# Shaping a minibinder against a DUF3299 domain

Our target is a DUF3299 domain-containing protein from Alphaproteobacteria.

Target sequence: MKHMVAAALLLGPMLALPANAQLIGGGPKQSLKDVWKPAATPTGGTPWRLLESTTETQRVAAGVIYSKPVFPVAVKALAGKEIRVAGWMMPLDKAARQKRFVLLAYPPGCPFHFHAMPNQFIEVLAPAGVPLNERDPLVIAGTLQLTGQDESGIFYRLVNARKV

Starting binder: MEMILNYEGHTMFVKRTGSNTYTYTYINPDGKVRTTERVEEPTTKLDIFLRAMRMFELFEYEEKQ

Modelled complex:
């Protein structure tokens, strides 16, 4: 069973419609506009518009695209510095305090209603943990590392991070 | 369902279909569907996200050729 890796199979999907891919129940109309706008820049913080200016080079291997970042000068100037960035938490486990998570530039309506670009998220390493919160935007402070020359797909990491 | 990725009319659905089995379903703007199934063991949610993104980018690229 396990040797059907990367086979292009046509499966007859049991499509459970993503019933809330759009905003649930016709609530505030913010979902369309918020999906296309990143989290607002916190006072004294770093805007996603700057982080999103990083571009990428790509190669194709073994049925996937691998990306390397091309960091502009203004982004390189932030490397190794303490920054603050607002975003939404994508938790990586079910722990009440998340020591490692992804900070997303765009609000989730379901887990990922955003452009899946490496310049639109940050891997966060928070030694004391950040309380699990998938609903509200968070401001995270930490030391910026520019990553991804190994083609990990992670362009940004905040280390020694904490919630502000 | 684990994830939905959207970009310019292209969609990727990622669904866990077994204990370590995930289905990556790509839909282009014309509604053409491609599905790939993978065993992702051992893995994290971050690894699934990164793989979905890599597949999404490749499938989108191939549809534009």
């Amino acid at each position: 069973m396990k040797h059907m890796v990367a086979a292009a199979l046509l499966l007859g999907p049991m499509l459970a419609l993503p019933a809330n891919a759009q905003l649930i129940g016709g609530g505030p109309k913010q979902s369309l506009k918020d999906v296309w706008k990143p989290a607002a820049t916190p006072t004294g913080g770093t805007p996603w518009r700057l982080l999103e200016s990083t571009t990428e080079t790509q190669r194709v291997a073994a049925g996937v695209i691998y990306s390397k970042p091309v960091f502009p000068v203004a982004v390189k100037a932030l490397a190794g510095k303490e920054i603050r960035v607002a975003g939404w938490m994508m938790p990586l486990d079910k722990a009440a305090r998340q020591k490692r998570f992804v900070l997303l530039a765009y609000p989730p309506g379901c887990p990922f209603h955003f452009h899946a670009m490496p310049n639109q998220f940050i891997e966060v390493l928070a030694p004391a943990g950040v309380p699990l919160n998938e609903r509200d935007p968070l401001v995270i402070a930490g030391t910026l590392q520019l990553t991804g020359q190994d083609e990990s797909g992670i362009f940004y990491r905040l280390v020694n991070a904490r919630k502000v | 369902m684990e994830m939905i990725l959207n970009y310019e009319g292209h969609t990727m659905f990622v669904k866990r279909t077994g204990s370590n089995t995930y289905t990556y379903t790509y839909i282009n703007p014309d509604g053409k569907v491609r599905t790939t199934e993978r065993v992702e063991e051992p893995t994290t949610k971050l690894d699934i996200f990164l793989r979905a993104m890599r597949m999404f980018e490749l499938f989108e690229y191939e549809e534009k050729q």

Every structure and every effect on binding that follows is computed rather than measured.

## 1. F49->Y/R54->M

Relative to the starting binder, our first parent sequence, F49->Y/R54->M is predicted to bind worse. Both positions lie on the binder's helix. F49 rests against target M90 and F121, while R54 lies along target Y66 and hydrogen-bonds to the backbone of E151 and S152. Tyrosine brings a hydroxyl to a greasy patch, and methionine cannot replace arginine's hydrogen bonds. The candidate has no reliable pose, and either change could be responsible.

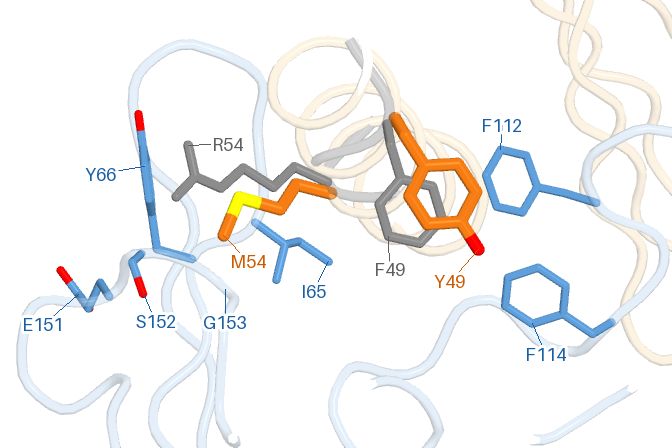
F49->Y/R54->M laid onto the parent pose near target Y66, F114, E151 and S152, with old side chains gray, new ones orange and target residues blue. Throughout, dashed lines are the polar contacts of just the one model drawn; the text counts only contacts that most of the models share.

## 2. R38->L

The R38->L candidate is one to drop, with weaker predicted binding. R38, on the binder's fourth strand, has no steady contact with the target, and the leucine version cannot be placed with confidence. The contacts leave this result unexplained.

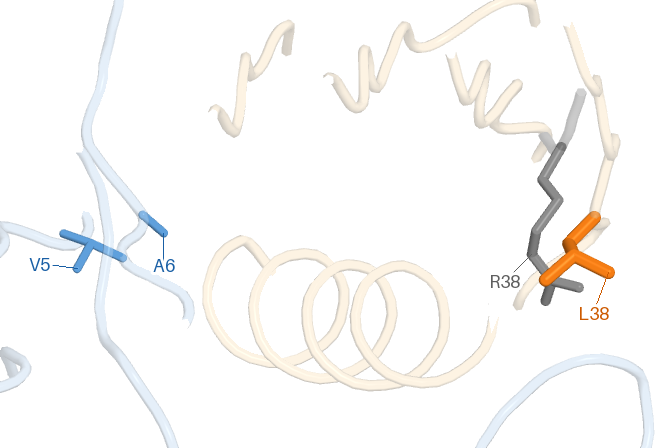
R38->L, with target V5 and A6.

## 3. M3->K

With M3->K in place, we expect the target to be held less well than by the parent sequence. This puts a charge on the binder's first strand, and the pose becomes uncertain. M3 has no consistent partner in the parent, so we cannot point to a lost contact.

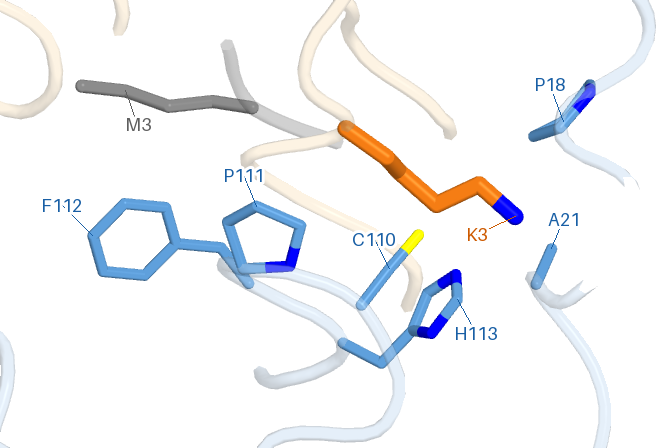
M3->K laid onto the parent pose, near target P111, F112 and H113.

## 4. F49->G

Compared with the parent sequence, F49->G is expected to bind worse. Here we see this helix position changed alone. Glycine removes the ring that meets target M90 and F121, and no convincing pose emerges. Lost hydrophobic packing is a likely cause, though glycine may also loosen the helix.

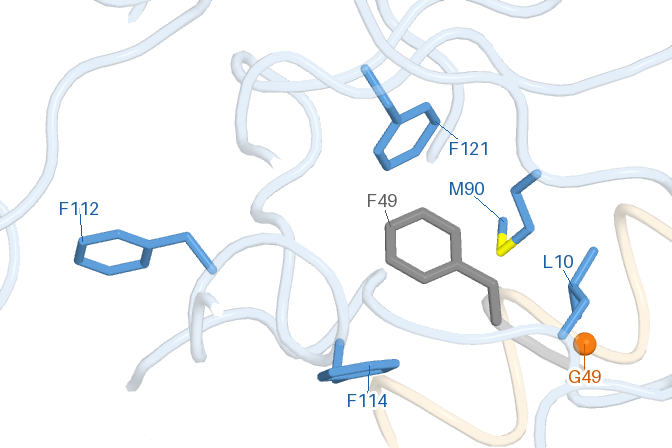
F49->G, with target M90, F112, F114 and F121.

## 5. T36->R/F49->S

We set T36->R/F49->S aside, since it is predicted to bind worse. Binder T36, on the fourth strand, makes no lasting target contact. At position 49, small, polar serine is a poor substitute for a ring against target M90 and F121. That could explain the unsettled pose, but we cannot separate the two changes.

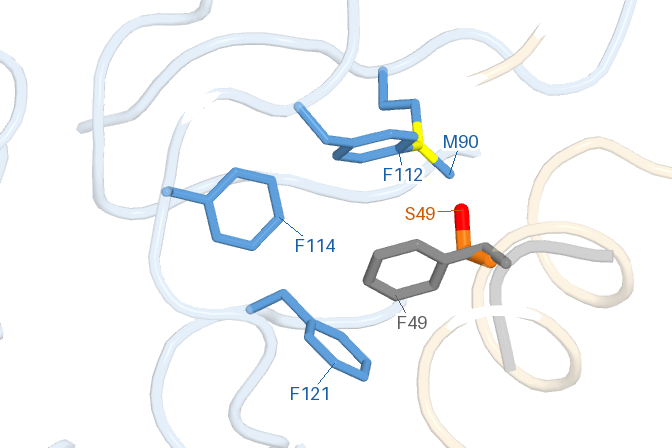
F49->S laid onto the parent pose, near target M90, F112, F114 and F121.

## 6. L46->D

With L46->D, modelled binding is weaker than for the parent sequence. L46, on the binder's helix, leans on target L92, leucine against leucine. Aspartate is shorter and charged, and taking its water away beside a nonpolar partner is probably costly. The candidate finds no dependable placement.

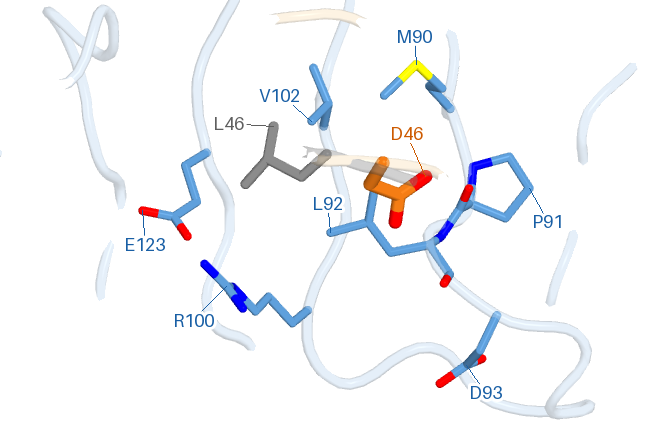
L46->D laid onto the parent pose, near target M90, P91, L92 and D93.

## 7. N6->S

Relative to the parent sequence, N6->S is predicted to bind better. N6, on the binder's first strand, only grazes target F112 through H115. Serine hydrogen-bonds to target H113, and its backbone pairs with that of F114.

Now follow the rest of the strand as the pose shifts. Binder I4 gains backbone hydrogen bonds with target F112 and F114, and binder M3 settles against F114, although binder Y7 leaves target H115. The smaller side chain plausibly lets the strands come close enough to pair. This candidate becomes our parent sequence.

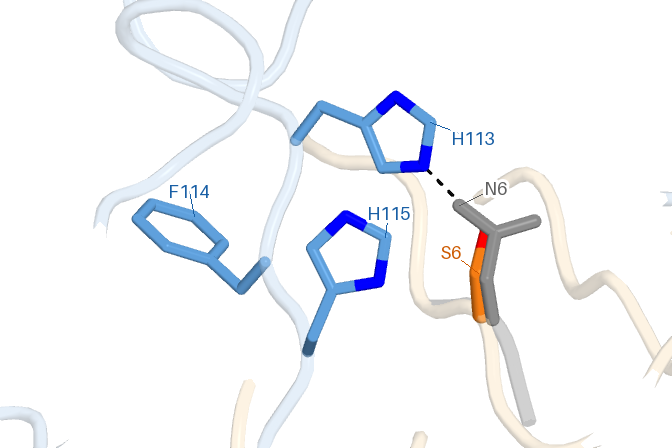
N6->S, with the old binder laid onto the new pose beside target H113, F114 and H115.

## 8. L58->A

The L58->A candidate goes no further, as its predicted binding is weaker. In the parent, this helix leucine covers target V60 and I65. Alanine suits a helix but is probably too short to reach those branched, nonpolar side chains, and we no longer get a trustworthy pose.

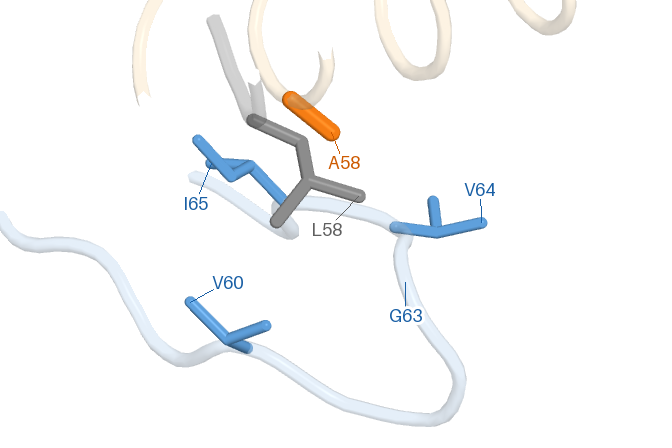
L58->A, with target V60, G63, V64 and I65.

## 9. K45->V

With K45->V in place, the target is predicted to be engaged less well than by the parent sequence. K45, on the binder's helix, hydrogen-bonds to the backbone of target P91. Valine's side chain cannot do that, and it touches target L11 in a different pose. We can infer that the lysine helps position the helix.

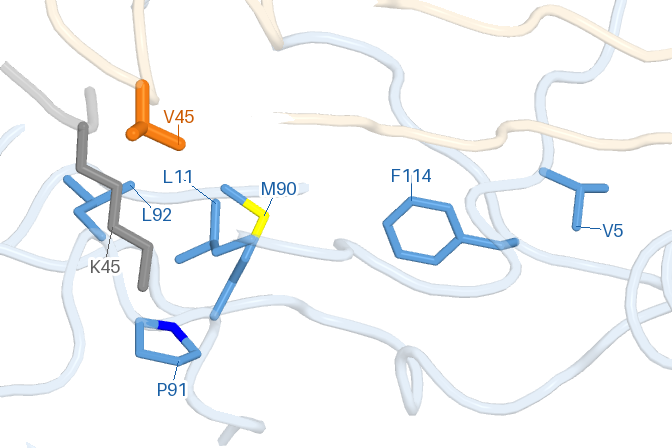
K45->V, with target L11, M90, P91 and L92.

## 10. R54->I

Against the parent sequence, R54->I is computed to bind far worse. Think of this helix arginine as doing two jobs: its long stem lies against target I65 and Y66, and it hydrogen-bonds to the backbone of target E151. Isoleucine leaves us without a credible pose. Like the methionine we saw earlier, it lacks a polar tip, which suggests that hydrophobic bulk is not enough here.

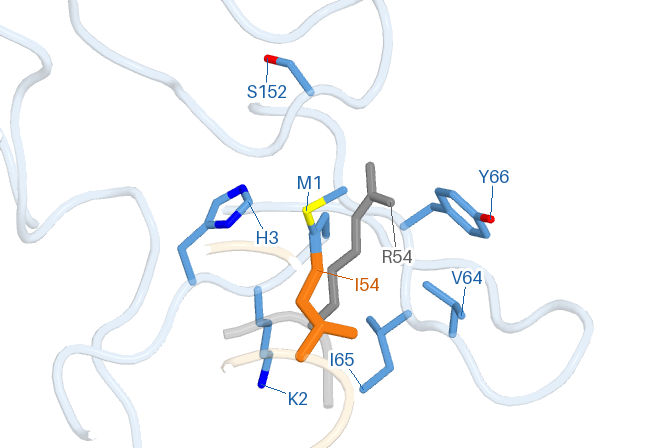
R54->I, with target V64, I65, Y66 and S152.

## 11. M1->L/E8->K

The M1->L/E8->K candidate is a keeper, predicted to bind better. Both changes sit in binder loops, and the pose shifts. M1 has no regular partner, whereas L1 nestles against target F112. E8 brushes target S31 and L32, whereas K8 makes no stable contact. Leucine on an aromatic ring is an appealing explanation, but the charge reversal may matter too. We carry both forward.

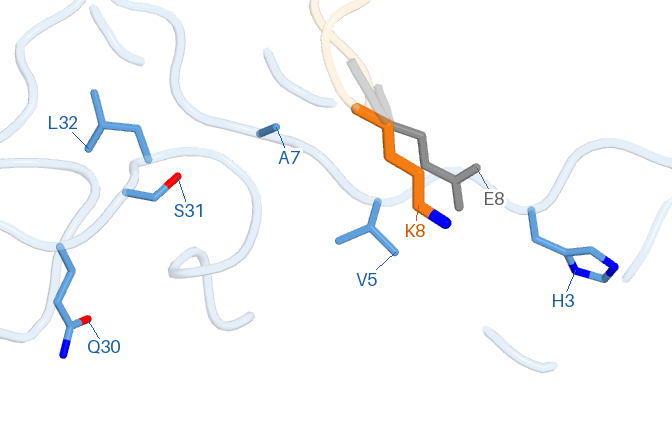
E8->K, with target Q30, S31 and L32.

## 12. T11->K/E60->I

With T11->K/E60->I, computed binding falls far below that of the parent sequence. Position 11 is on the binder's second strand and position 60 on its helix, and neither holds the target steadily before or after. Yet the pose shifts. Binder I4 loses target H113, binder S6 loses its backbone bond to target F114, and binder F56 leaves target M117. Binder L50 does gain target F121, apparently too little compensation. This candidate alone cannot tell us which change is at fault.

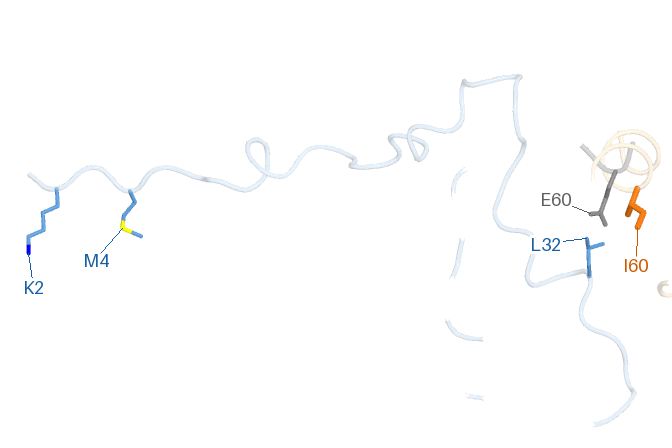
E60->I in the double change, with target K2, M4 and L32.

## 13. E60->I

Relative to the parent sequence, E60->I alone is expected to bind better, and we keep it. The glutamate has no steady partner, and the isoleucine only skims target M117. Elsewhere, binder S6 gains packing with target H115 and binder E57 with target P118, while binder Y61 loses target V60. The benefit may therefore be indirect. Notice that the previous candidate differs only by T11->K, which implicates that lysine in its large predicted loss.

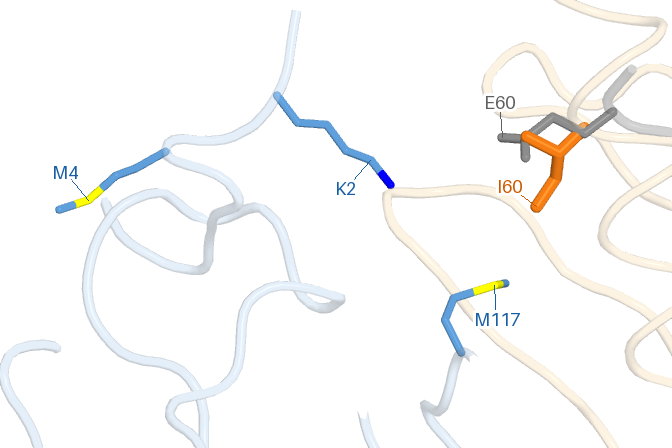
E60->I, with target K2, M4 and M117.

## 14. L50->Y

We discard L50->Y, which is expected to bind far worse. L50, on the binder's helix, fits against target loop residues G153 and I154. Packing against glycine means coming close to the backbone, so there may be little room for a tyrosine ring. No well-defined pose results.

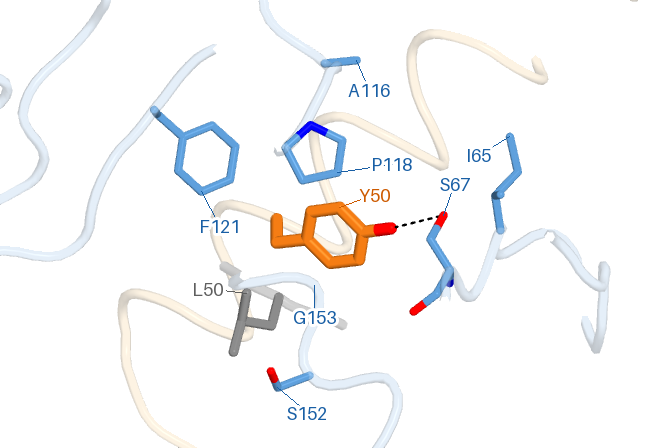
L50->Y, with target P118, F121, S152 and G153.

## 15. T21->D

With T21->D in place, the target is predicted to be held better than by the parent sequence, so the change stays. Neither side chain at this position on the binder's third strand makes a persistent target contact. Farther off, binder R54 gains a backbone hydrogen bond with target I65 and binder Y61 regains target V60, while binder F49 loses target F114. How the aspartate brings this about is not clear from the contacts.

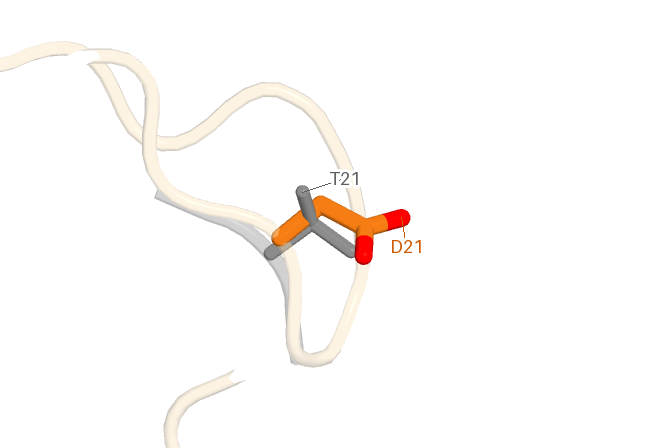
T21->D, with no target residue close enough to be drawn.

## 16. L5->V/F49->Y

Compared with the parent sequence, L5->V/F49->Y is predicted to bind far worse. L5, on the binder's first strand, touches target F114, and F49, on its helix, sits among target M90, A116 and F121. Valine shortens the reach of one, tyrosine adds polarity to the other, and the pose becomes unreliable. Both candidates carrying Y49 fare poorly, but we never see that change alone.

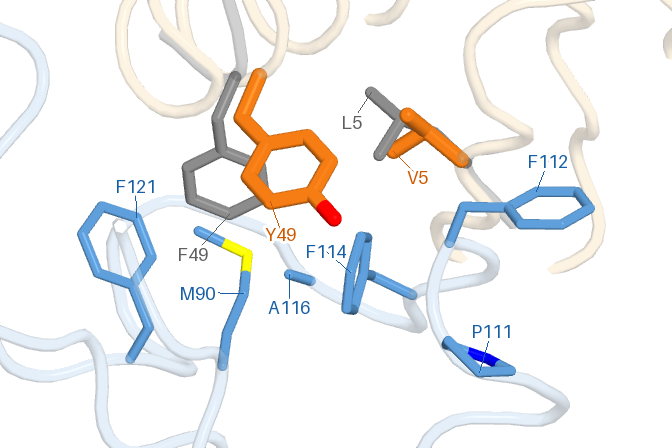
L5->V/F49->Y laid onto the parent pose, near target M90, F114, A116 and F121.

## What this target wants

Our best design carries M1->L/N6->S/E8->K/T21->D/E60->I. It is predicted to bind far better than the start, with a confidently modelled interface.

Final binder: LEMILSYKGHTMFVKRTGSNDYTYTYINPDGKVRTTERVEEPTTKLDIFLRAMRMFELFIYEEKQ

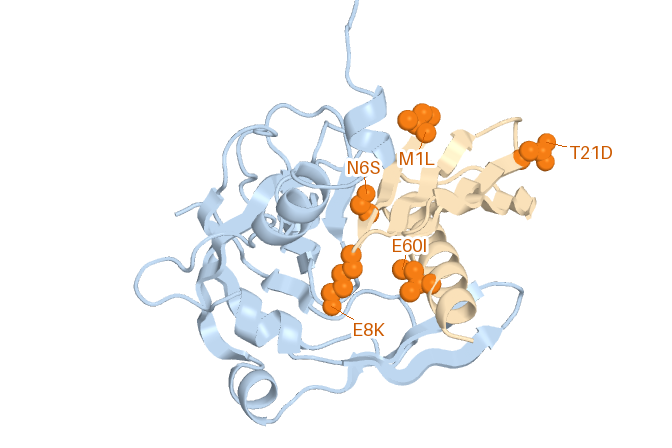
The whole final complex, with the target pale blue, the binder pale orange and side chains that differ from the start as orange spheres.

So what do the predictions favor? First, a binder strand that pairs with the backbone of target F112 and F114, here through I4 and S6. A small polar side chain suits position 6, beside target H113, while nonpolar residues at binder positions 1, 3, 4 and 5 cover the target's aromatic rings.

Second, they favor a helix with a closely fitted hydrophobic face. Binder L46 meets target L92, F49 meets target M90, A116 and F121, and L50 meets target G153 and I154. Binder L58 and Y61 cover target V60 and I65, and binder M53 lies against target A116 through P118, though we never vary M53 or Y61.

Third, they favor long, basic side chains that can reach the target's backbone: binder K45 to P91, R54 to E151 and S152, and, in the final model, R38 to A62. At the margin and beyond, they prefer isoleucine at binder position 60 and aspartate at 21.

Finally, the predictions argue against shrinking binder F49 or L58, putting tyrosine at 50, introducing aspartate at 46 or lysine at 3 or 11, and trading R38, K45 or R54 for branched nonpolar side chains.